Biochemist: The target is a DUF866-domain-containing protein from Fungi incertae sedis: MPILALQIKAELENITELIPADADHTWHFKVQCTKCREIDPNVITMNAIERAEMGSGRGEANLVMKCKFCKCEISADFVSKPVPYLIENNDKFATIATIECRGLELVGFEPRSGWTAKGAESGTVFEDIDLTDGDWADYDEKSQMPVGISNIESKFIKTK

The starting minibinder is: GQNEKREKLEKLLSKFAKILEYKLREYKKAEANGMSEEEEEKFYERFIRIIKNFIRRIKKALQ

Predicted starting complex, target first:
Amino acid sequence: MPILALQIKAELENITELIPADADHTWHFKVQCTKCREIDPNVITMNAIERAEMGSGRGEANLVMKCKFCKCEISADFVSKPVPYLIENNDKFATIATIECRGLELVGFEPRSGWTAKGAESGTVFEDIDLTDGDWADYDEKSQMPVGISNIESKFIKTK
Amino acid sequence: GQNEKREKLEKLLSKFAKILEYKLREYKKAEANGMSEEEEEKFYERFIRIIKNFIRRIKKALQ
């Protein structure tokens, strides 16, 4: 039963502490069934607050669904709270979330919207950051400098 | 309302103008110091990304 680390790499300009704003942030993933190896054509959503019972009687998870093709039950559960992506991580892959997966692999991540970050030196809070296109730019009035996030990449690493 | 949309747009345009002014100053400074072709291409790429980002935000604010 693998635990996957979601890692991102981004170019940060005068920005730090990139993290989802809310505990009920909607995460968008591409999912592949491990039994039939089919990739669900839909982007699959889950959040860290919702829990559903597994049909096996093994408890609950943040995502429980059946594979669209082979009908096997698959599930995913966040292991811990998100980790902020910091200016110190700039242009390097760093883990921002860890997910326990049963019967599935995560093969894609779409950041979408709902992110917050802070001016790296100013502490100015930027809310409602939309990263759907992998880029975001703004102006920090306190520091009198542009801020930005660009060239977002993601990958999943098996940790167990 | 229309008042709220106008205020949003004005705020976005003000931010956009400040970013462009800052980036233009960076470009002129780099040009004066003998900017390489690679460095110039990076400035163009950054300008394009900023413009696209603000176009998306303007379109969203007008909805």

Structural biologist: Every structure and every effect on binding here is computed, not measured.

Biochemist: Up, down, or flat: how do the binder swaps K to L at position 18 and I to V at position 19 affect predicted binding?

Structural biologist: Flat, so the starting design remains our template. On the first helix, L18 keeps target Y139 but loses the salt bridge to target E141, while the shorter V19 no longer reaches target P146. A new bridge from binder R46 to target E13 may compensate.

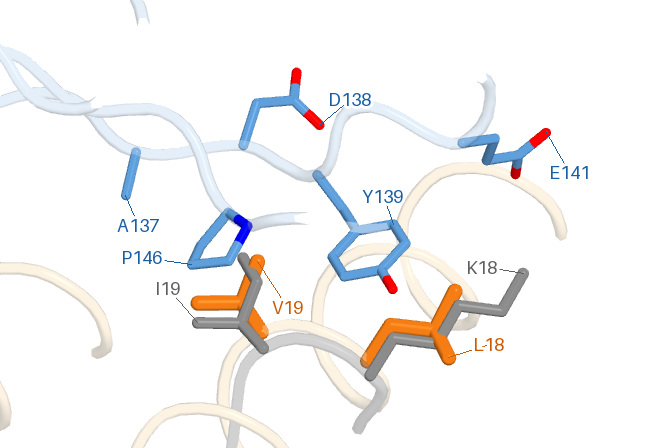
The swaps at 18 and 19 near target Y139, E141 and P146, with old side chains gray, new ones orange and target residues blue. Only one of the repeated predictions is pictured each time, with dashes for its possible hydrogen bonds; the description keeps to bonds found in a majority of the models.

Biochemist: Rate this mutant as positive, negative, or null for affinity: K to P at position 18, K to D at 23, K to E at 29 and N to A at 53.

Structural biologist: Strongly negative, the prediction says. It cannot be placed reliably, so its contacts are unknown. Binder K18 and K23 normally pair with target E141 and E13, and proline may also disrupt the first helix.

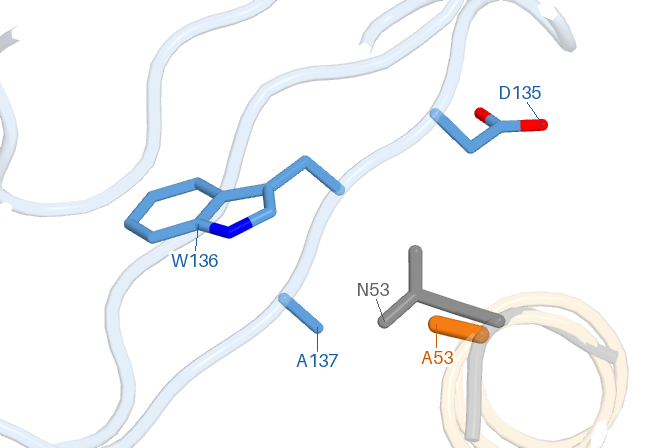
N to A at position 53, laid onto the template's pose beside target D135, W136 and A137.

Biochemist: Do N to G at position 53 and F to Y at 54 leave binding unchanged?

Structural biologist: No, predicted binding drops sharply, with no dependable arrangement. In the template's second helix, N53 hydrogen-bonds to the target backbone at D135 and A137, and F54 rests against target A137. Glycine may loosen the helix, or the added hydroxyl may fit poorly.

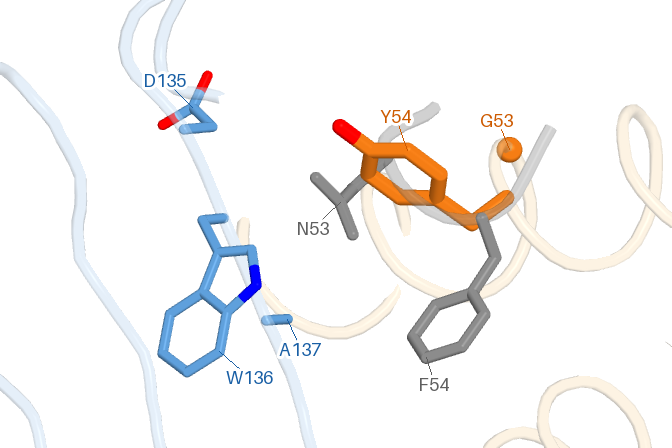
The swaps at 53 and 54, overlaid on the template beside target D135, W136 and A137.

Biochemist: Which direction does binding move with K to Y at position 18, Y to T at 22, R to S at 49 and N to R at 53?

Structural biologist: Far downward in the prediction, and the placement is uncertain. All four original residues touch the target, including Y22 against target M145 and P146, so no single swap can be blamed.

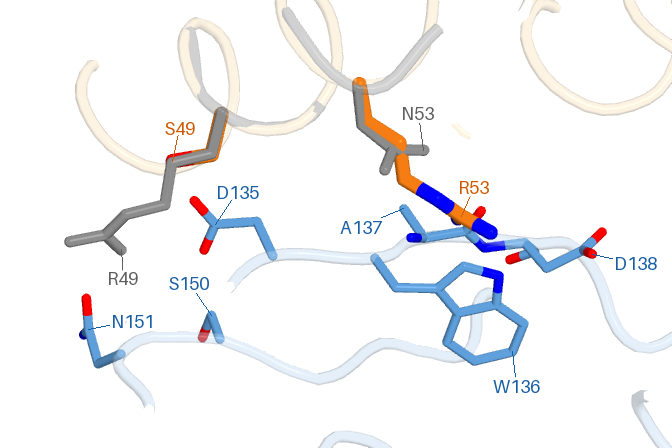
The swaps at 49 and 53, overlaid on the template near target D135, A137 and N151.

Biochemist: Up, down, or flat for N to V at position 53 and R to I at 57?

Structural biologist: Down, as modelled. V53 leans on target D135 and I57 grazes target A137. Neither side chain can hydrogen-bond, and losing the bonds to the target backbone and the salt bridge to its D138 probably accounts for the decline.

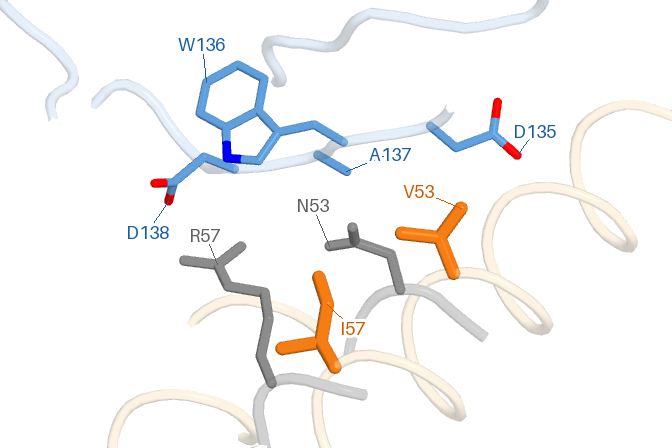
The swaps at 53 and 57 beside target D135 through D138.

Biochemist: Positive, negative, or null for affinity: K to Q at position 42 and R to K at 57?

Structural biologist: Positive, by prediction, and this becomes the template. K57 keeps the bond to target A137's backbone, though not the bridge to target D138, and Q42 makes no lasting contact. Binder R46 gains a bridge to target E11, but other contacts lapse, leaving the cause unclear.

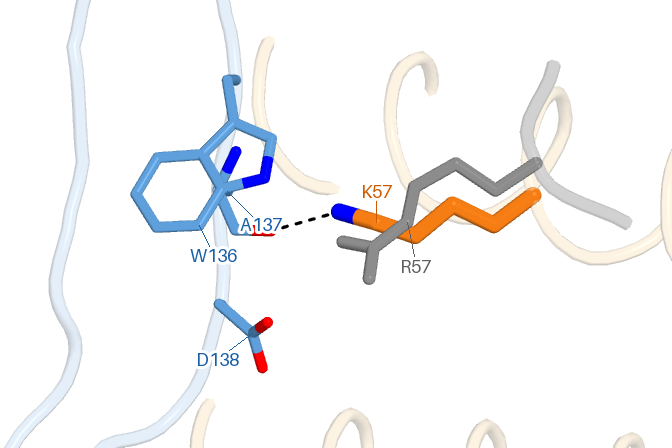
R to K at position 57 beside target W136, A137 and D138.

Biochemist: Is binding unchanged by K to G at position 18, I to V at 19, N to Y at 53 and K to I at 57?

Structural biologist: No, predicted binding falls steeply, and no trustworthy complex emerges. The swaps remove the side chains that bond to target E141 and A137, and tyrosine may be too bulky at 53.

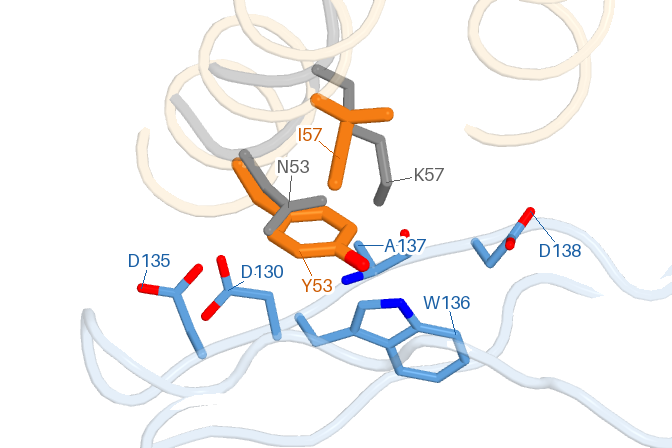
The swaps at 53 and 57, overlaid on the template near target D135 through D138.

Biochemist: Which way does binding move with I to R at position 19 and I to V at 50?

Structural biologist: Far downward, computationally, with no settled placement. The template's I19 lies against target D138, Y139 and P146, and its I50 against target A137. Burying a charge while trimming nearby hydrophobic packing could be costly.

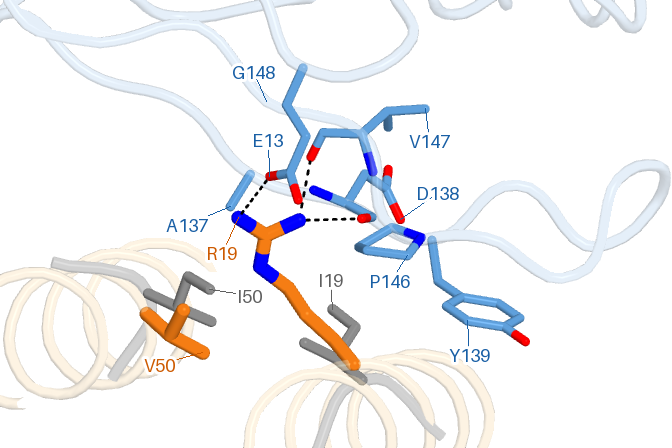
The swaps at 19 and 50 near target A137, Y139 and P146.

Biochemist: Up, down, or flat for R to N at position 56 and K to R at 60?

Structural biologist: Down, in the prediction. R56 bridges target D133 and D135, whereas the short, neutral asparagine only brushes D133. R60 just reaches target D130, apparently too little to replace that charge pairing.

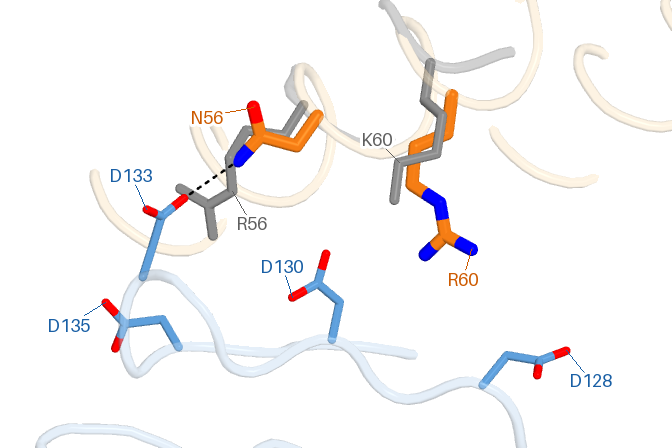
The swaps at 56 and 60 near target D130, D133 and D135.

Biochemist: How would you rate R to K at position 46 and N to A at 53 for affinity?

Structural biologist: Positive, as computed, and both enter the template. K46 gives up the bridge to target E11, and A53 only skims target D135 and A137. However, binder R56 gains a bond to target D135's backbone, and K57 a bridge to target D138. Small, helix-friendly alanine may help those neighbors settle.

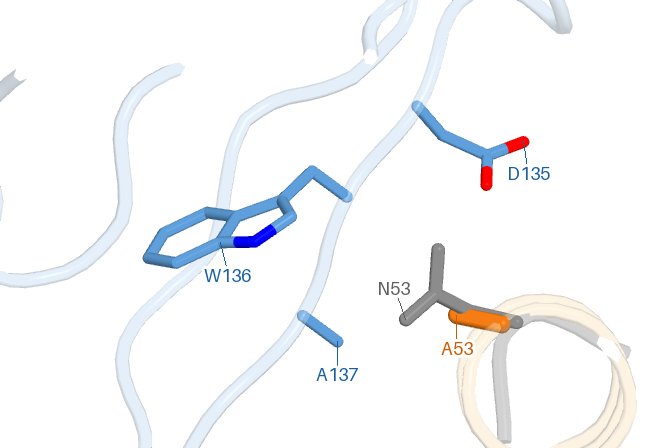
N to A at position 53 beside target D135, W136 and A137.

Biochemist: Do I to L at position 19, I to V at 50, A to L at 53 and K to I at 57 leave binding unchanged?

Structural biologist: No, expected binding is far weaker, without a credible docking. Isoleucine cannot reproduce K57's bonds to target A137 and D138, and the other swaps may spoil the fit along that same strand.

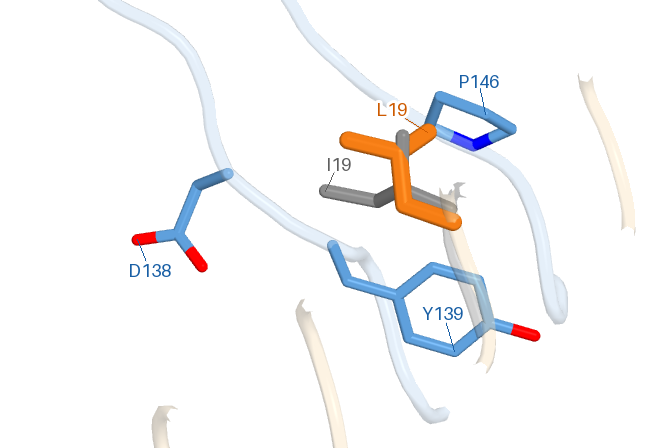
I to L at position 19, overlaid on the template near target D138, Y139 and P146.

Biochemist: Where does binding move with Q to E at position 2 and K to Y at 23?

Structural biologist: Nowhere much, by prediction, so the template stays. Y23 trades a salt bridge with target E13 for a hydrogen bond and still meets target P146, while binder K46 picks up the bridge. Position 2 makes no stable contact.

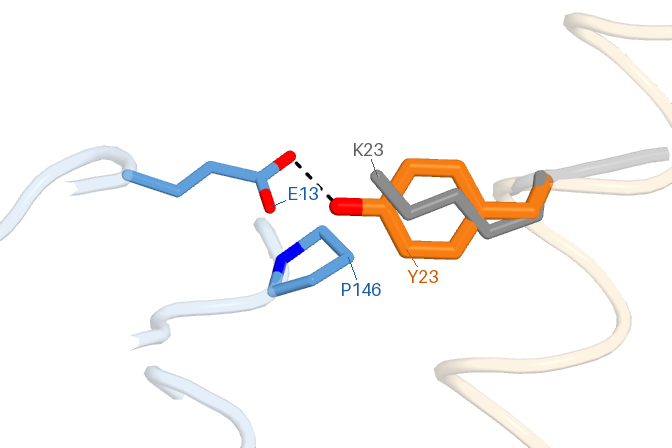
K to Y at position 23 beside target E13 and P146.

Biochemist: Up, down, or flat for G to N at position 1, K to Q at 8, K to D at 23 and K to R at 52?

Structural biologist: Flat, as modelled, and none is kept. Only 23 contacts the target. Aspartate there puts a negative charge near target E13, but binder K46 again bridges that glutamate, perhaps offsetting the repulsion.

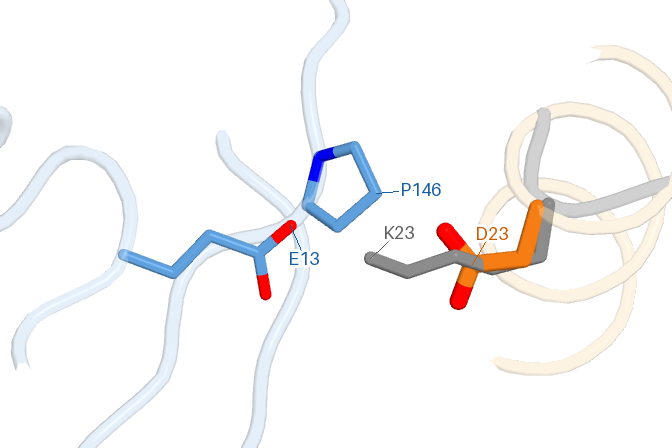
K to D at position 23 beside target E13 and P146.

Biochemist: Rate K to M at position 18 and A to P at 53 for affinity.

Structural biologist: Strongly negative, in the prediction. M18 loses the bridge to target E141. P53 touches target D135 through A137 but may distort the helix: binder R56 loses its backbone bond, and I19 leaves target D138 and Y139.

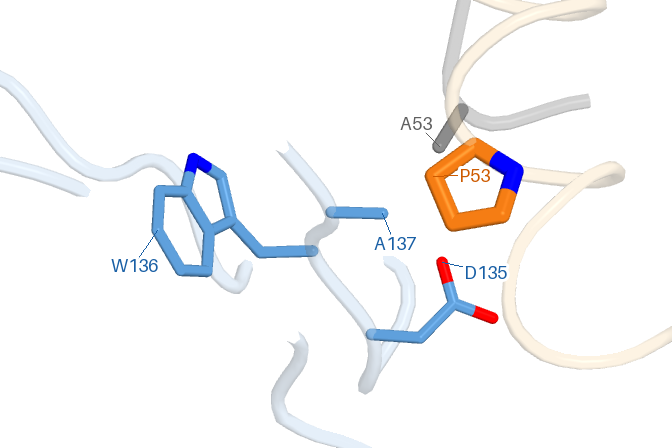
A to P at position 53 beside target D135, W136 and A137.

Biochemist: Is binding unchanged with Y to F at position 22 and K to S at 57?

Structural biologist: No, predicted binding goes far down. F22 preserves the packing against target M145 and P146, so suspicion falls on S57, seemingly too short to reach target A137 and D138.

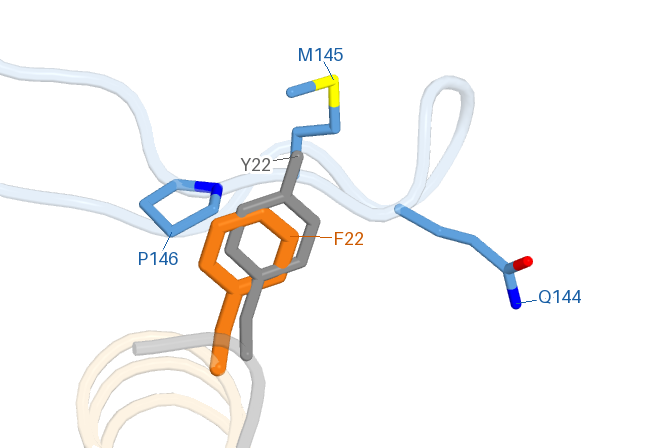
Y to F at position 22 beside target Q144, M145 and P146.

Biochemist: Which direction for K to D at position 11, K to Y at 23, I to G at 55 and K to E at 59?

Structural biologist: Upward, as computed, making this the template. Only Y23 touches the target, at P146, and that swap made little difference earlier. Binder R49 gains a hydrogen bond to target S150, and I50 and A53 add packing against target E13 and D135, while R56 loses two polar contacts. The helix may seat differently, but no one swap earns the credit.

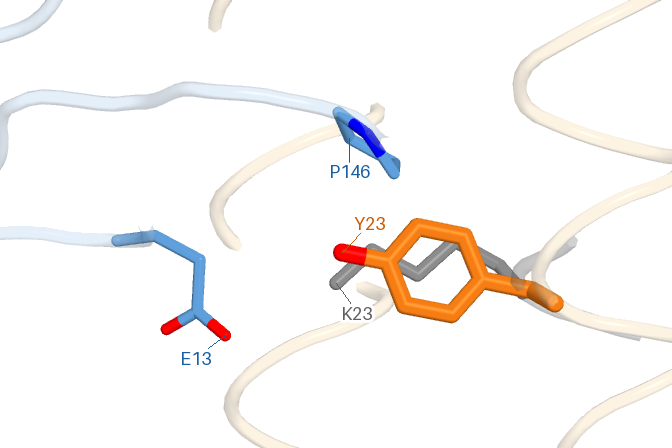
K to Y at position 23 with target E13 and P146.

Biochemist: Up, down, or flat for Y to L at position 23 and A to W at 53?

Structural biologist: Far down, by prediction. L23 loses target P146. W53 bonds to target A137's backbone, yet binder I50 leaves target E13 and A137, and R49 loses its bridge to target E11. The large ring may prop the helix away.

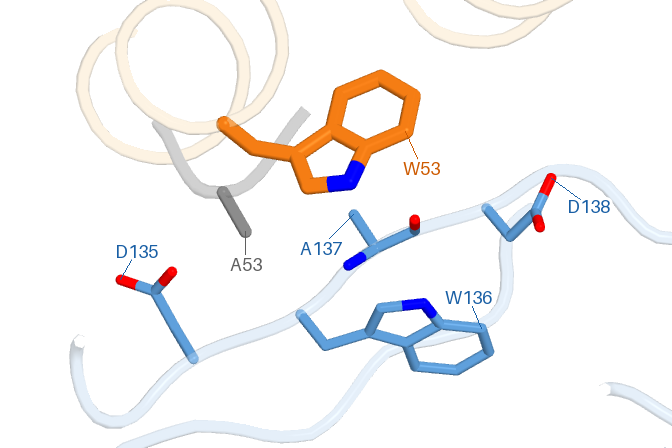
A to W at position 53 beside target D135 through D138.

Biochemist: Positive, negative, or null: K to E at position 18, R to N at 49, F to Y at 54 and R to K at 56?

Structural biologist: Strongly negative for predicted affinity. E18 cannot bridge target E141, and N49 lets go of target E11 and S150. Y54 hydrogen-bonds to target D138 and K56 pairs with target D133 and D135, but losing positive charge against this acidic surface probably outweighs both.

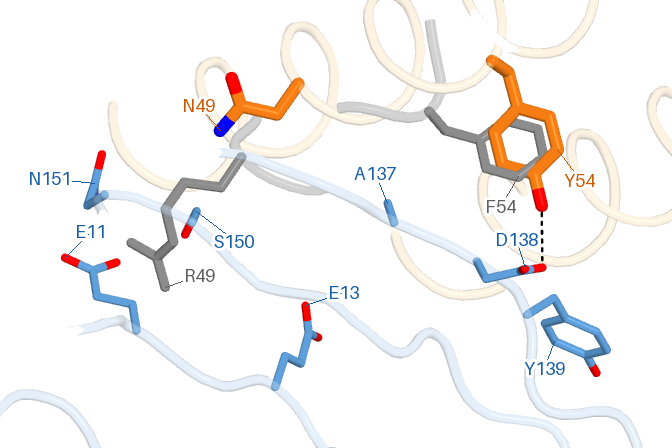
The swaps at 49 and 54 near target E11, D138 and S150.

Biochemist: Which design comes out best?

Structural biologist: The template carrying D11, Y23, Q42, K46, A53, G55, K57 and E59, predicted to bind far better than the start: GQNEKREKLEDLLSKFAKILEYYLREYKKAEANGMSEEEEEQFYEKFIRIIKAFGRKIEKALQ

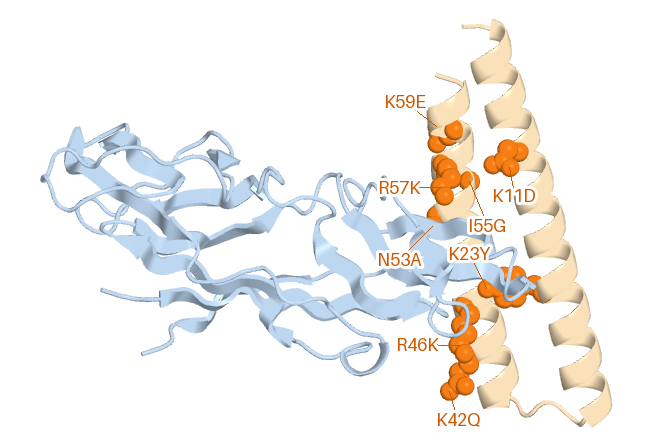
The final complex, target pale blue and binder pale orange, with side chains that differ from the start as orange spheres.

Biochemist: What does this target want from a binder?

Structural biologist: The predictions favor a snug hydrophobic center ringed by positive charge. Binder I19, Y22 and Y23 cover target Y139, M145 and P146, while I50, A53 and F54 gather around target A137. Around them, binder K15 and K57 pair with target D138, K18 with E141, R49 with E11, and R56 and K60 with the target's aspartates at 130, 133 and 135.

They favor a small alanine at 53 and a long, basic side chain at 57 that reaches the target backbone, whereas 23 tolerates variety. They disfavor bulk at 53, proline within the helices, charge at 19, and losing the basic residues at 49, 56 or 57. Since every mutant combines swaps, each of these preferences is an inference.